The target is the ParE toxin of the parDE type II toxin-antitoxin system from Actinomycetes.

Target sequence: MYTVGISKQVDEQIAALPAEALATFHEAIVFLQVAPWNGNPFVGERPDAPMRTQTFGDGGRGMVTYLIIEYRRLVEIIQVTWYG

Starting minibinder sequence: MKSLREQVIELAEEIKEAVDDPEIKSRFEDLINDVKNEDFSDKELEEIKEQAIYLYLFYLVMKKKKELSQ

Here is the predicted structure of the unmutated complex.
């Protein structure tokens, strides 16, 4: 399993999520821990990109942008976005 | 002739000075400190270089989105 890294700024983005998003956000975290390479590449033409996205929430209104640091088995969350 | 380690540090320093986002700057500060203080293989240094490039690309995309939304 991968360790998930969260900066203070990203922590604030998570804290701003509506209550309805939290369960699916936790599911996204489990996905990052288990299979981060299965997320969508940040650049669609680069299937091996270490920066990837994962959607969460009803209708995909949430998005996690993350960076895989494979030699540390670490996934750094770069941004959490909620499209209101 | 610069080593891969020196090349990665120079790239990260140049990007850090070019970006105006404090969170992104901080991530480059951490990356630079790691490369200066740890011994990485060439394979690991290539991975770090790619990570730096994607962090910069993320910054540029976010900056472009902000410009287009104004």
């Amino acid at each position: 399993m991968y360790t998930v890294g969260i900066s203070k700024q990203v922590d604030e983005q998570i804290a701003a999520l509506p209550a309805e998003a939290l369960a699916t956000f936790h599911e996204a975290i489990v996905f990052l821990q288990v299979a981060p390479w299965n997320g969508n590449p940040f650049v669609g033409e680069r299937p091996d990109a270490p920066m990837r996205t994962q959607t969460f929430g009803d209708g995909g209104r949430g998005m996690v942008t993350y960076l895989i640091i494979e030699y540390r088995r670490l996934v750094e969350i770069i941004q959490v976005t909620w499209y209101g | 002739m610069k080593s891969l380690r020196e090349q990665v540090i120079e790239l990260a320093e140049e990007i850090k000075e070019a970006v105006d986002d404090p969170e992104i700057k901080s991530r480059f500060e951490d990356l630079i400190n790691d490369v200066k203080n740890e011994d990485f293989s060439d394979k690991e240094l290539e991975e770090i270089k790619e990570q730096a490039i994607y962090l910069y690309l993320f910054y540029l995309v976010m900056k472009k989105k902000k410009e287009l939304s104004q």

All structures and outcomes here are computed predictions, and none rests on a measurement.

## Design 1: E23T

The predicted effect of E23T on binding is negative relative to the template, the best design so far, which is still the starting sequence. Binder Glu23, in helix 2, hydrogen-bonds to target Ser7 and rests against Gln9. Threonine keeps the Gln9 contact and hydrogen-bonds there instead, perhaps because it is too short to reach Ser7. Binder Leu55 also loses touch with target Ile78.

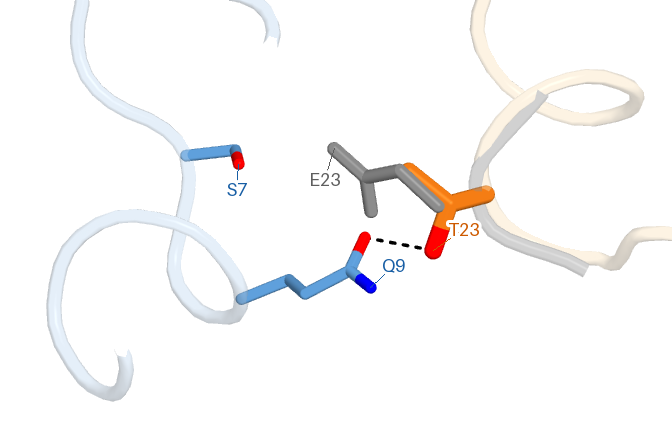
E23T beside target Ser7 and Gln9, with the old side chain gray, the new one orange and target residues blue. Throughout, dashed lines are the polar contacts of just the one model drawn; some don't hold up in repeat predictions, and the text doesn't count them.

## Design 2: E44M

E44M is predicted to weaken affinity for the target sharply. Binder Glu44, in helix 3, lies against target Tyr71, a loop residue. With methionine there, the complex cannot be modelled reliably, so no new contacts are available to explain the loss.

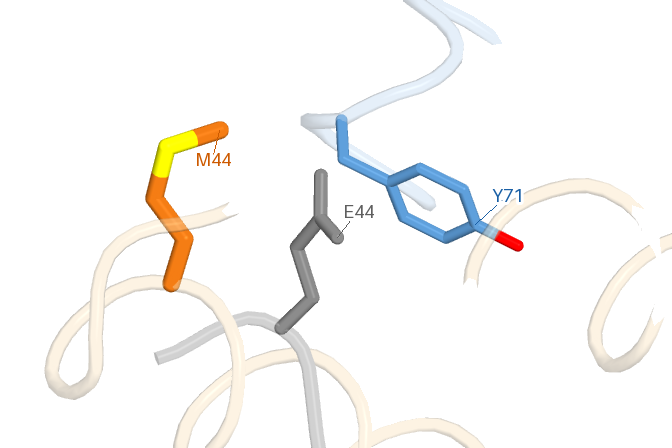
E44M next to target Tyr71.

## Design 3: E23A

With E23A in place, modelled binding is weaker than for the template. Alanine gives up the hydrogen bond to target Ser7 and only grazes Gln9. Threonine also loses Ser7, which suggests that this bond is part of what binder Glu23 contributes.

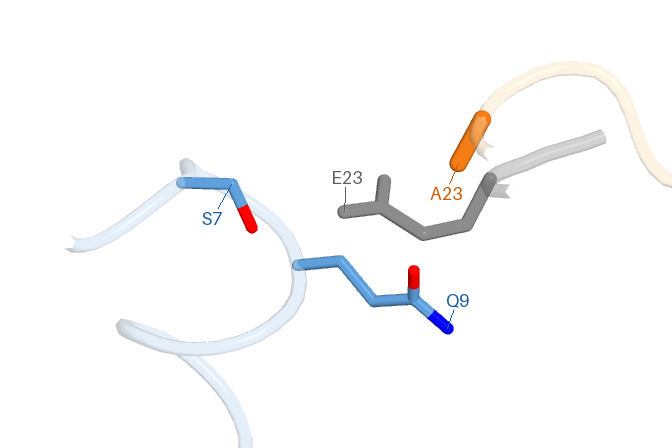
E23A with target Ser7 and Gln9.

## Design 4: E23I

The computed effect of E23I on binding is strongly negative. Isoleucine still leans on target Gln9, but its side chain cannot hydrogen-bond to either Gln9 or Ser7. It may fare worse than threonine or alanine because it also brings nonpolar bulk to a polar patch.

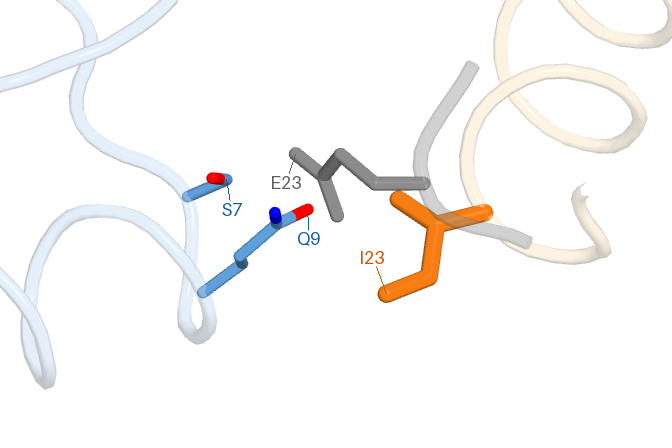
E23I with target Ser7 and Gln9.

## Design 5: R27M

R27M is expected to weaken affinity greatly. Binder Arg27, in helix 2, forms a salt bridge with target Glu76, hydrogen-bonds to the Ile77 backbone and lies against Ile78, all on a target strand. The methionine design has no dependable placement on the target. Methionine can mimic arginine's aliphatic stem but not its charged, hydrogen-donating tip, which is probably what the strand needs.

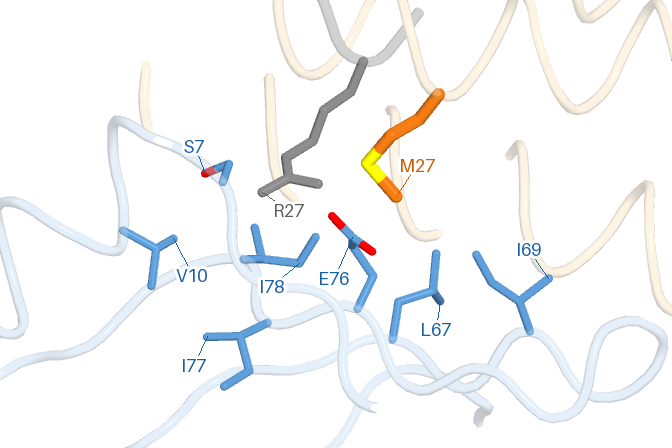
R27M among target residues including Glu76, Ile77 and Ile78.

## Design 6: L55Y

With L55Y in place, predicted binding is far weaker than for the template. Binder Leu55, in helix 3, meets the nonpolar strand residues Leu67 and Ile78 of the target. Tyrosine leaves the binding mode uncertain. A plausible reading is that its rigid ring and hydroxyl do not fit a space suited to leucine.

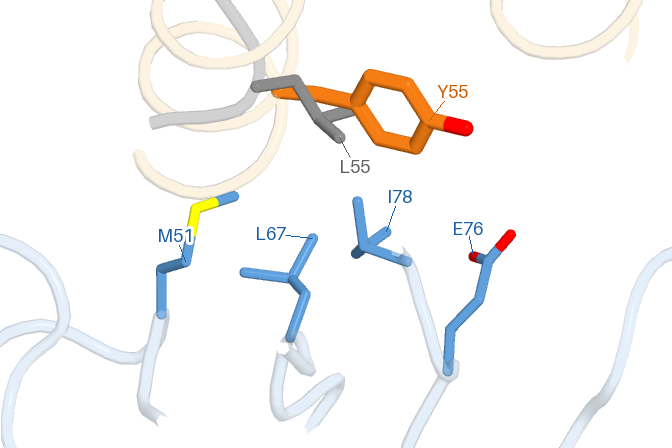
L55Y with target Met51, Leu67, Glu76 and Ile78.

## Design 7: I48M

The modelled effect of I48M on binding is negative. Binder Ile48, in helix 3, sits against target Tyr71, and methionine does the same, so the contacts do not explain the decline. A longer, more flexible side chain may be costlier to hold against the ring.

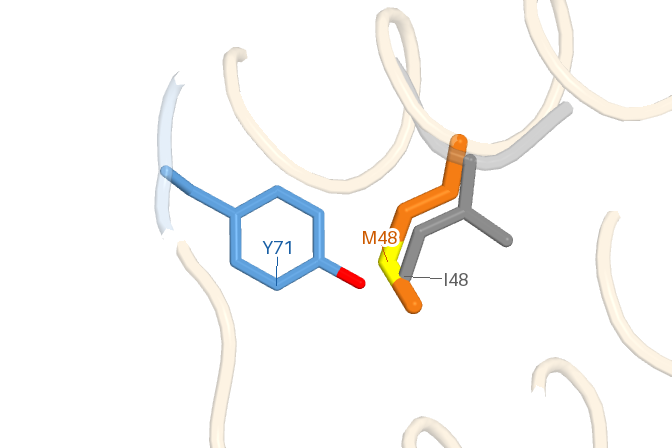
I48M next to target Tyr71.

## Design 8: L57E

L57E greatly weakens computed affinity for the target. Binder Leu57, in helix 3, rests on target Phe42. Glutamate trades that contact for a salt bridge with target Arg46, and binder Tyr54 now touches Arg46 too. The new charge pair apparently cannot make up for the lost nonpolar cover on the Phe42 ring.

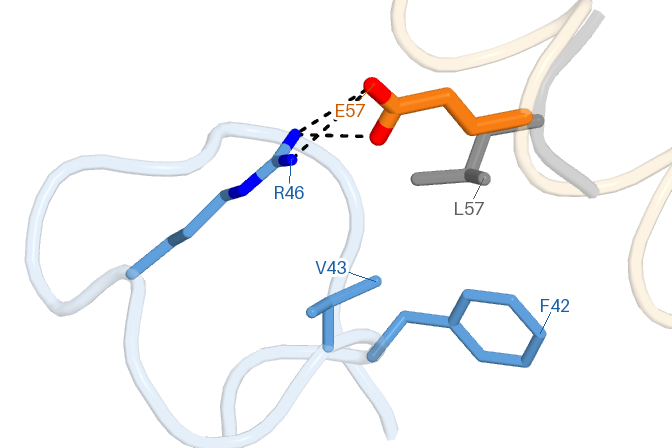
L57E with target Phe42, Val43 and Arg46.

## Design 9: F58W

With F58W in place, binding is predicted to be much weaker than for the template. Binder Phe58, in helix 3, nestles among target Phe42, Met51, Thr65, Ile78 and Gln79. No trustworthy arrangement emerges with tryptophan, which suggests that this largely nonpolar site has little room for a bigger ring system.

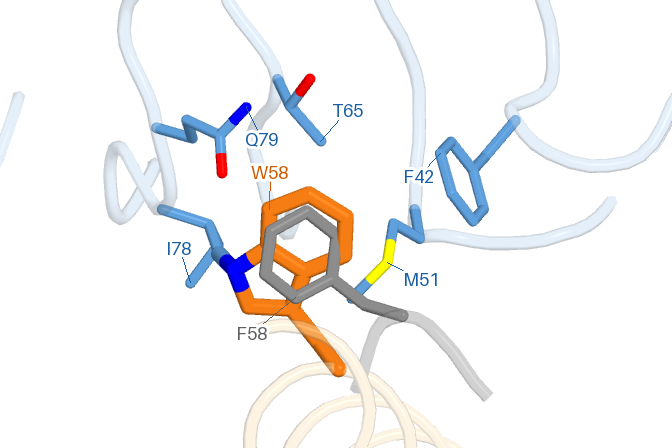
F58W among target Phe42, Met51, Thr65, Ile78 and Gln79.

## Design 10: Y54E

The predicted effect of Y54E on binding is positive, and this design becomes the template. Binder Tyr54, in helix 3, lies across target Ala49, Pro50 and Met51. Glutamate keeps those contacts and adds a salt bridge with Arg46 on a target loop. Binder Glu50 now pairs with Arg46 as well, binder Leu57 reaches target Val43, and binder Leu55 exchanges target Ile78 for Met51.

L57E also engages Arg46, but at the expense of an existing contact. Position 54 probably suits the charge better because glutamate's methylene groups preserve the packing while its carboxylate meets the arginine.

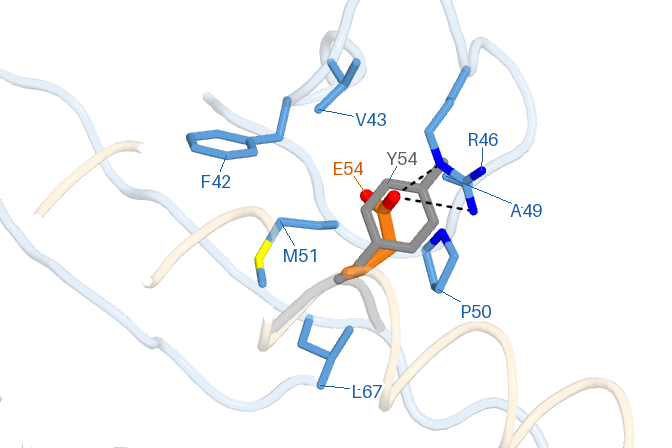
Y54E among target residues including Arg46, Ala49, Pro50 and Met51.

## Design 11: R27H

R27H is predicted to weaken affinity severely compared with the Y54E template. Histidine touches target Glu76 and Ile78 but makes neither arginine's salt bridge to Glu76 nor its hydrogen bond to the Ile77 backbone. Binder Leu55 and Leu57 also lose target Leu67 and Val43, respectively. Together with R27M, this points to a need for a long, positively charged side chain.

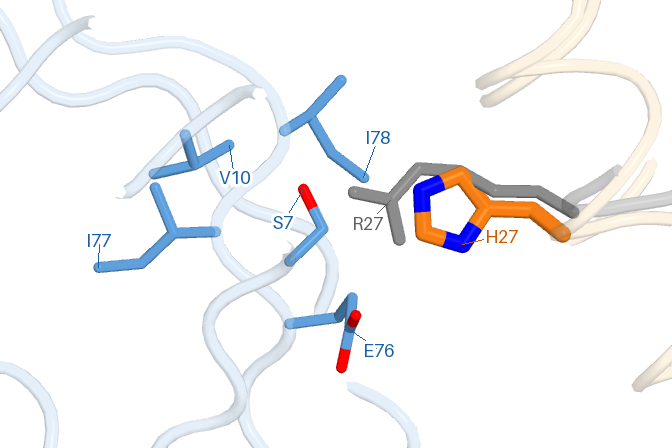
R27H with target Ser7, Val10, Glu76, Ile77 and Ile78.

## Design 12: Q51Y

With Q51Y in place, computed binding is far weaker than for the template. Binder Gln51, in helix 3, contacts target Leu67 and Ile69. Tyrosine keeps both, extends to Pro50, Ile68 and Tyr71, and hydrogen-bonds to the target backbone at Ile68 and Glu70.

Nearby, however, binder Glu50 loses its salt bridge with target Arg46, and binder Glu54 and Leu55 part from target Ala49 and Met51, respectively. The ring may gain its own contacts by nudging the rest of the helix out of place.

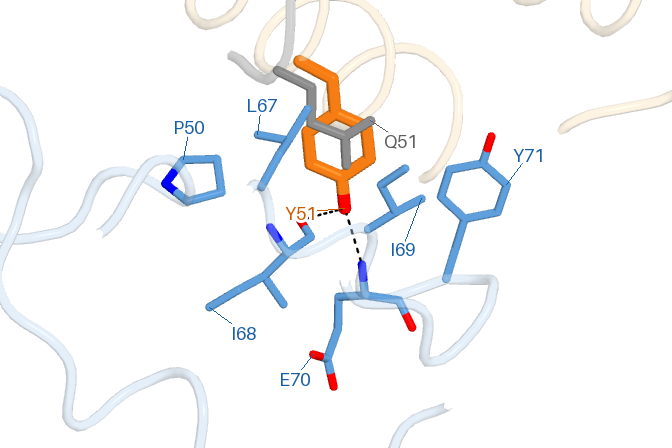
Q51Y with target Pro50 and the stretch from Leu67 to Tyr71.

## Design 13: Q51M

The expected effect of Q51M on binding is strongly negative. Methionine retains glutamine's contacts with target Leu67 and Ile69 and adds Tyr71, while binder Leu57 loses target Val43. These shifts hardly account for so large a drop. Since tyrosine also fares badly, glutamine's modest size and amide may both matter despite the nonpolar neighbours.

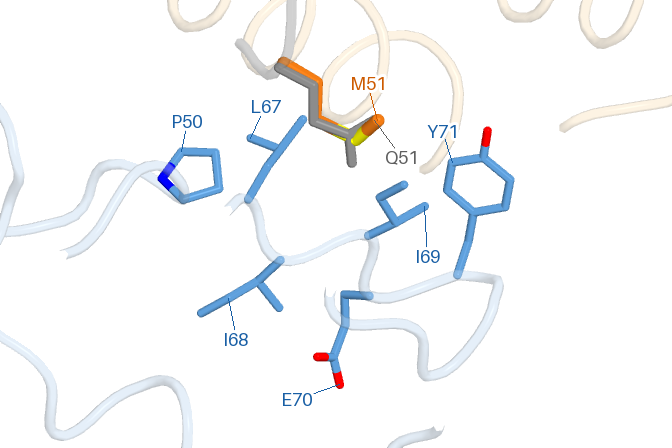
Q51M with target Pro50 and the stretch from Leu67 to Tyr71.

## Design 14: F58V

F58V sharply lowers predicted affinity for the target, and the binder's position can no longer be assigned with confidence. Valine is nonpolar but is probably too short to span the site that binder Phe58 fills between target Phe42, Met51 and Ile78.

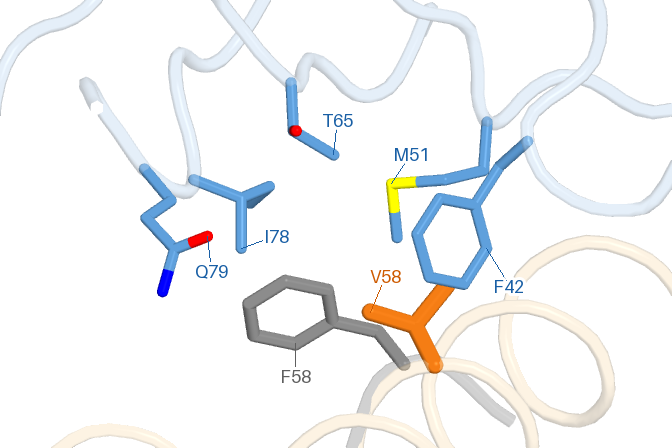
F58V laid onto the template's pose, with target Phe42, Met51, Thr65, Ile78 and Gln79.

## Design 15: I48V

With I48V in place, modelled binding is stronger than for the template, which now becomes Y54E+I48V. Valine touches target Tyr71 as isoleucine does, and the differences appear around it. Binder Asp34 now lies against Tyr71 and hydrogen-bonds to it, and binder Gln51 gains a hydrogen bond to the target Ile68 backbone, although binder Leu55 loses target Met51.

Trimming the side chain may let Tyr71 settle more closely between the binder's helices. That reading also fits the poorer result with the longer methionine.

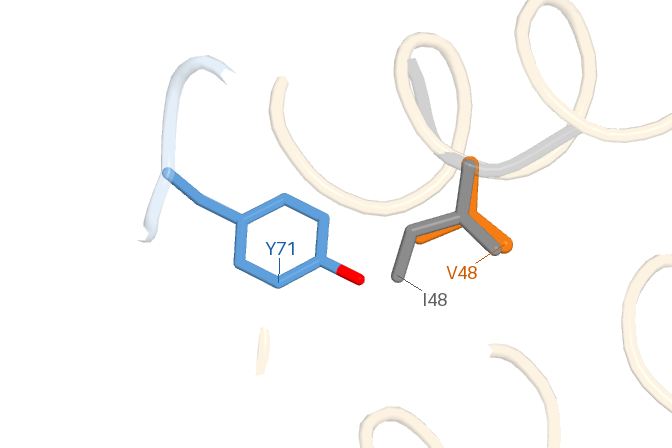
I48V next to target Tyr71.

## Design 16: E50L

The computed effect of E50L on binding is strongly negative. Binder Glu50, in helix 3, pairs with target Arg46 and rests on Pro50, whereas leucine keeps only Pro50. Binder Asp34 loses its hold on target Tyr71, and binder Gln51 leaves target Pro50. Binder Glu47 gains packing on target Glu70 and hydrogen bonds to the Glu70 and Tyr71 backbone, but these seem a poor exchange for the salt bridge and the other lost contacts.

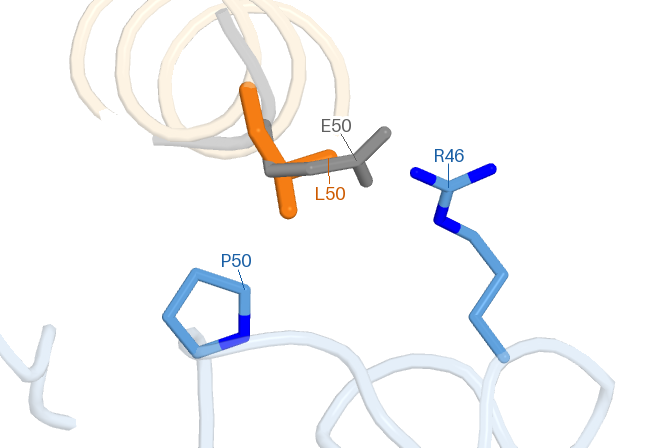
E50L with target Arg46 and Pro50.

## Design 17: D30N

D30N is predicted to improve affinity for the target and is carried into the template. Neither aspartate nor asparagine at binder position 30, in helix 2, makes a lasting target contact. The only gain is that binder Leu55 touches target Met51 again. Removing a negative charge could alter local electrostatics or how the helices sit, but the contacts do not establish a cause.

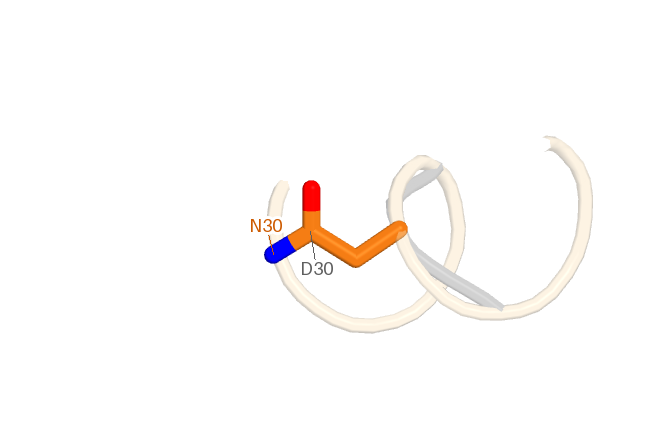
D30N on the binder, with no target residue close enough to be drawn.

## Design 18: F58D

With F58D in place, expected binding is far weaker than for the template, and no reliable complex is obtained. Aspartate removes the ring that contacts target Phe42, Met51 and Ile78 and offers a charge that would be costly to bury there. Larger, smaller and charged replacements all fare badly, so the site appears to need both phenylalanine's shape and its nonpolar character.

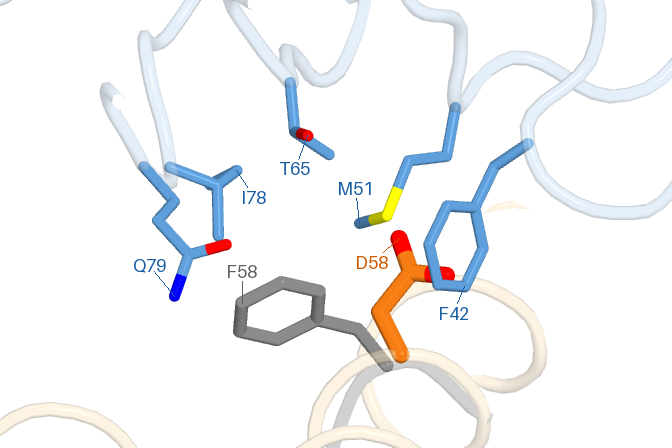
F58D laid onto the template's pose, with target Phe42, Met51, Thr65, Ile78 and Gln79.

## The final design and what the target favors

The best design overall is D30N+I48V+Y54E. It is predicted to bind far better than the starting design, and its interface is modelled with confidence.

Final sequence: MKSLREQVIELAEEIKEAVDDPEIKSRFENLINDVKNEDFSDKELEEVKEQAIELYLFYLVMKKKKELSQ

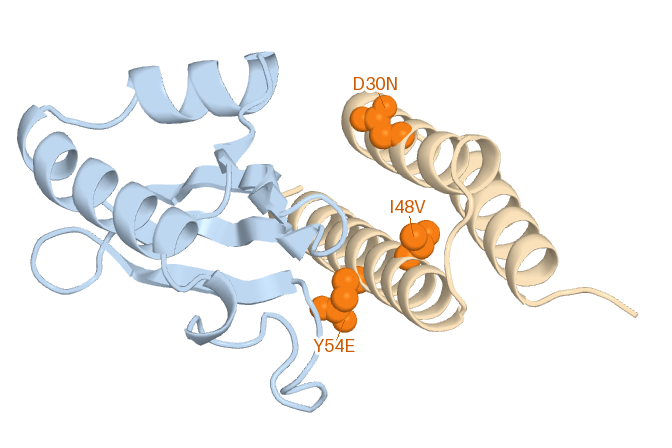
The whole final complex, with the target pale blue, the binder pale orange and the side chains changed by D30N+I48V+Y54E as orange spheres.

The predictions favor a closely fitted nonpolar core on binder helix 3: Phe58 among target Phe42, Met51, Thr65, Ile78 and Gln79, with binder Leu55 on target Met51 and Leu67. Leucine is preferred to glutamate at binder position 57, although it makes no steady contact in the final model. Binder position 51 favors glutamine, which packs along the target strand and bonds to the Ile68 backbone. At position 48, facing target Tyr71, compact valine does best.

Around this core, the predictions favor long polar side chains with specific partners: binder Glu50 and Glu54 for target Arg46, binder Arg27 for target Glu76 and the Ile77 backbone, and binder Glu23 for target Ser7. They also favor keeping binder Glu44 beside target Tyr71 and placing asparagine at binder position 30, for less clear reasons. Binder Asp34 and Glu38 pair with target Arg72, but no design tests them.

The changes to avoid, by these predictions, are replacing the polar anchors with nonpolar or shorter residues, adding bulk at positions 48, 51, 55 or 58, shrinking or charging position 58, and gaining a new contact at the cost of established ones.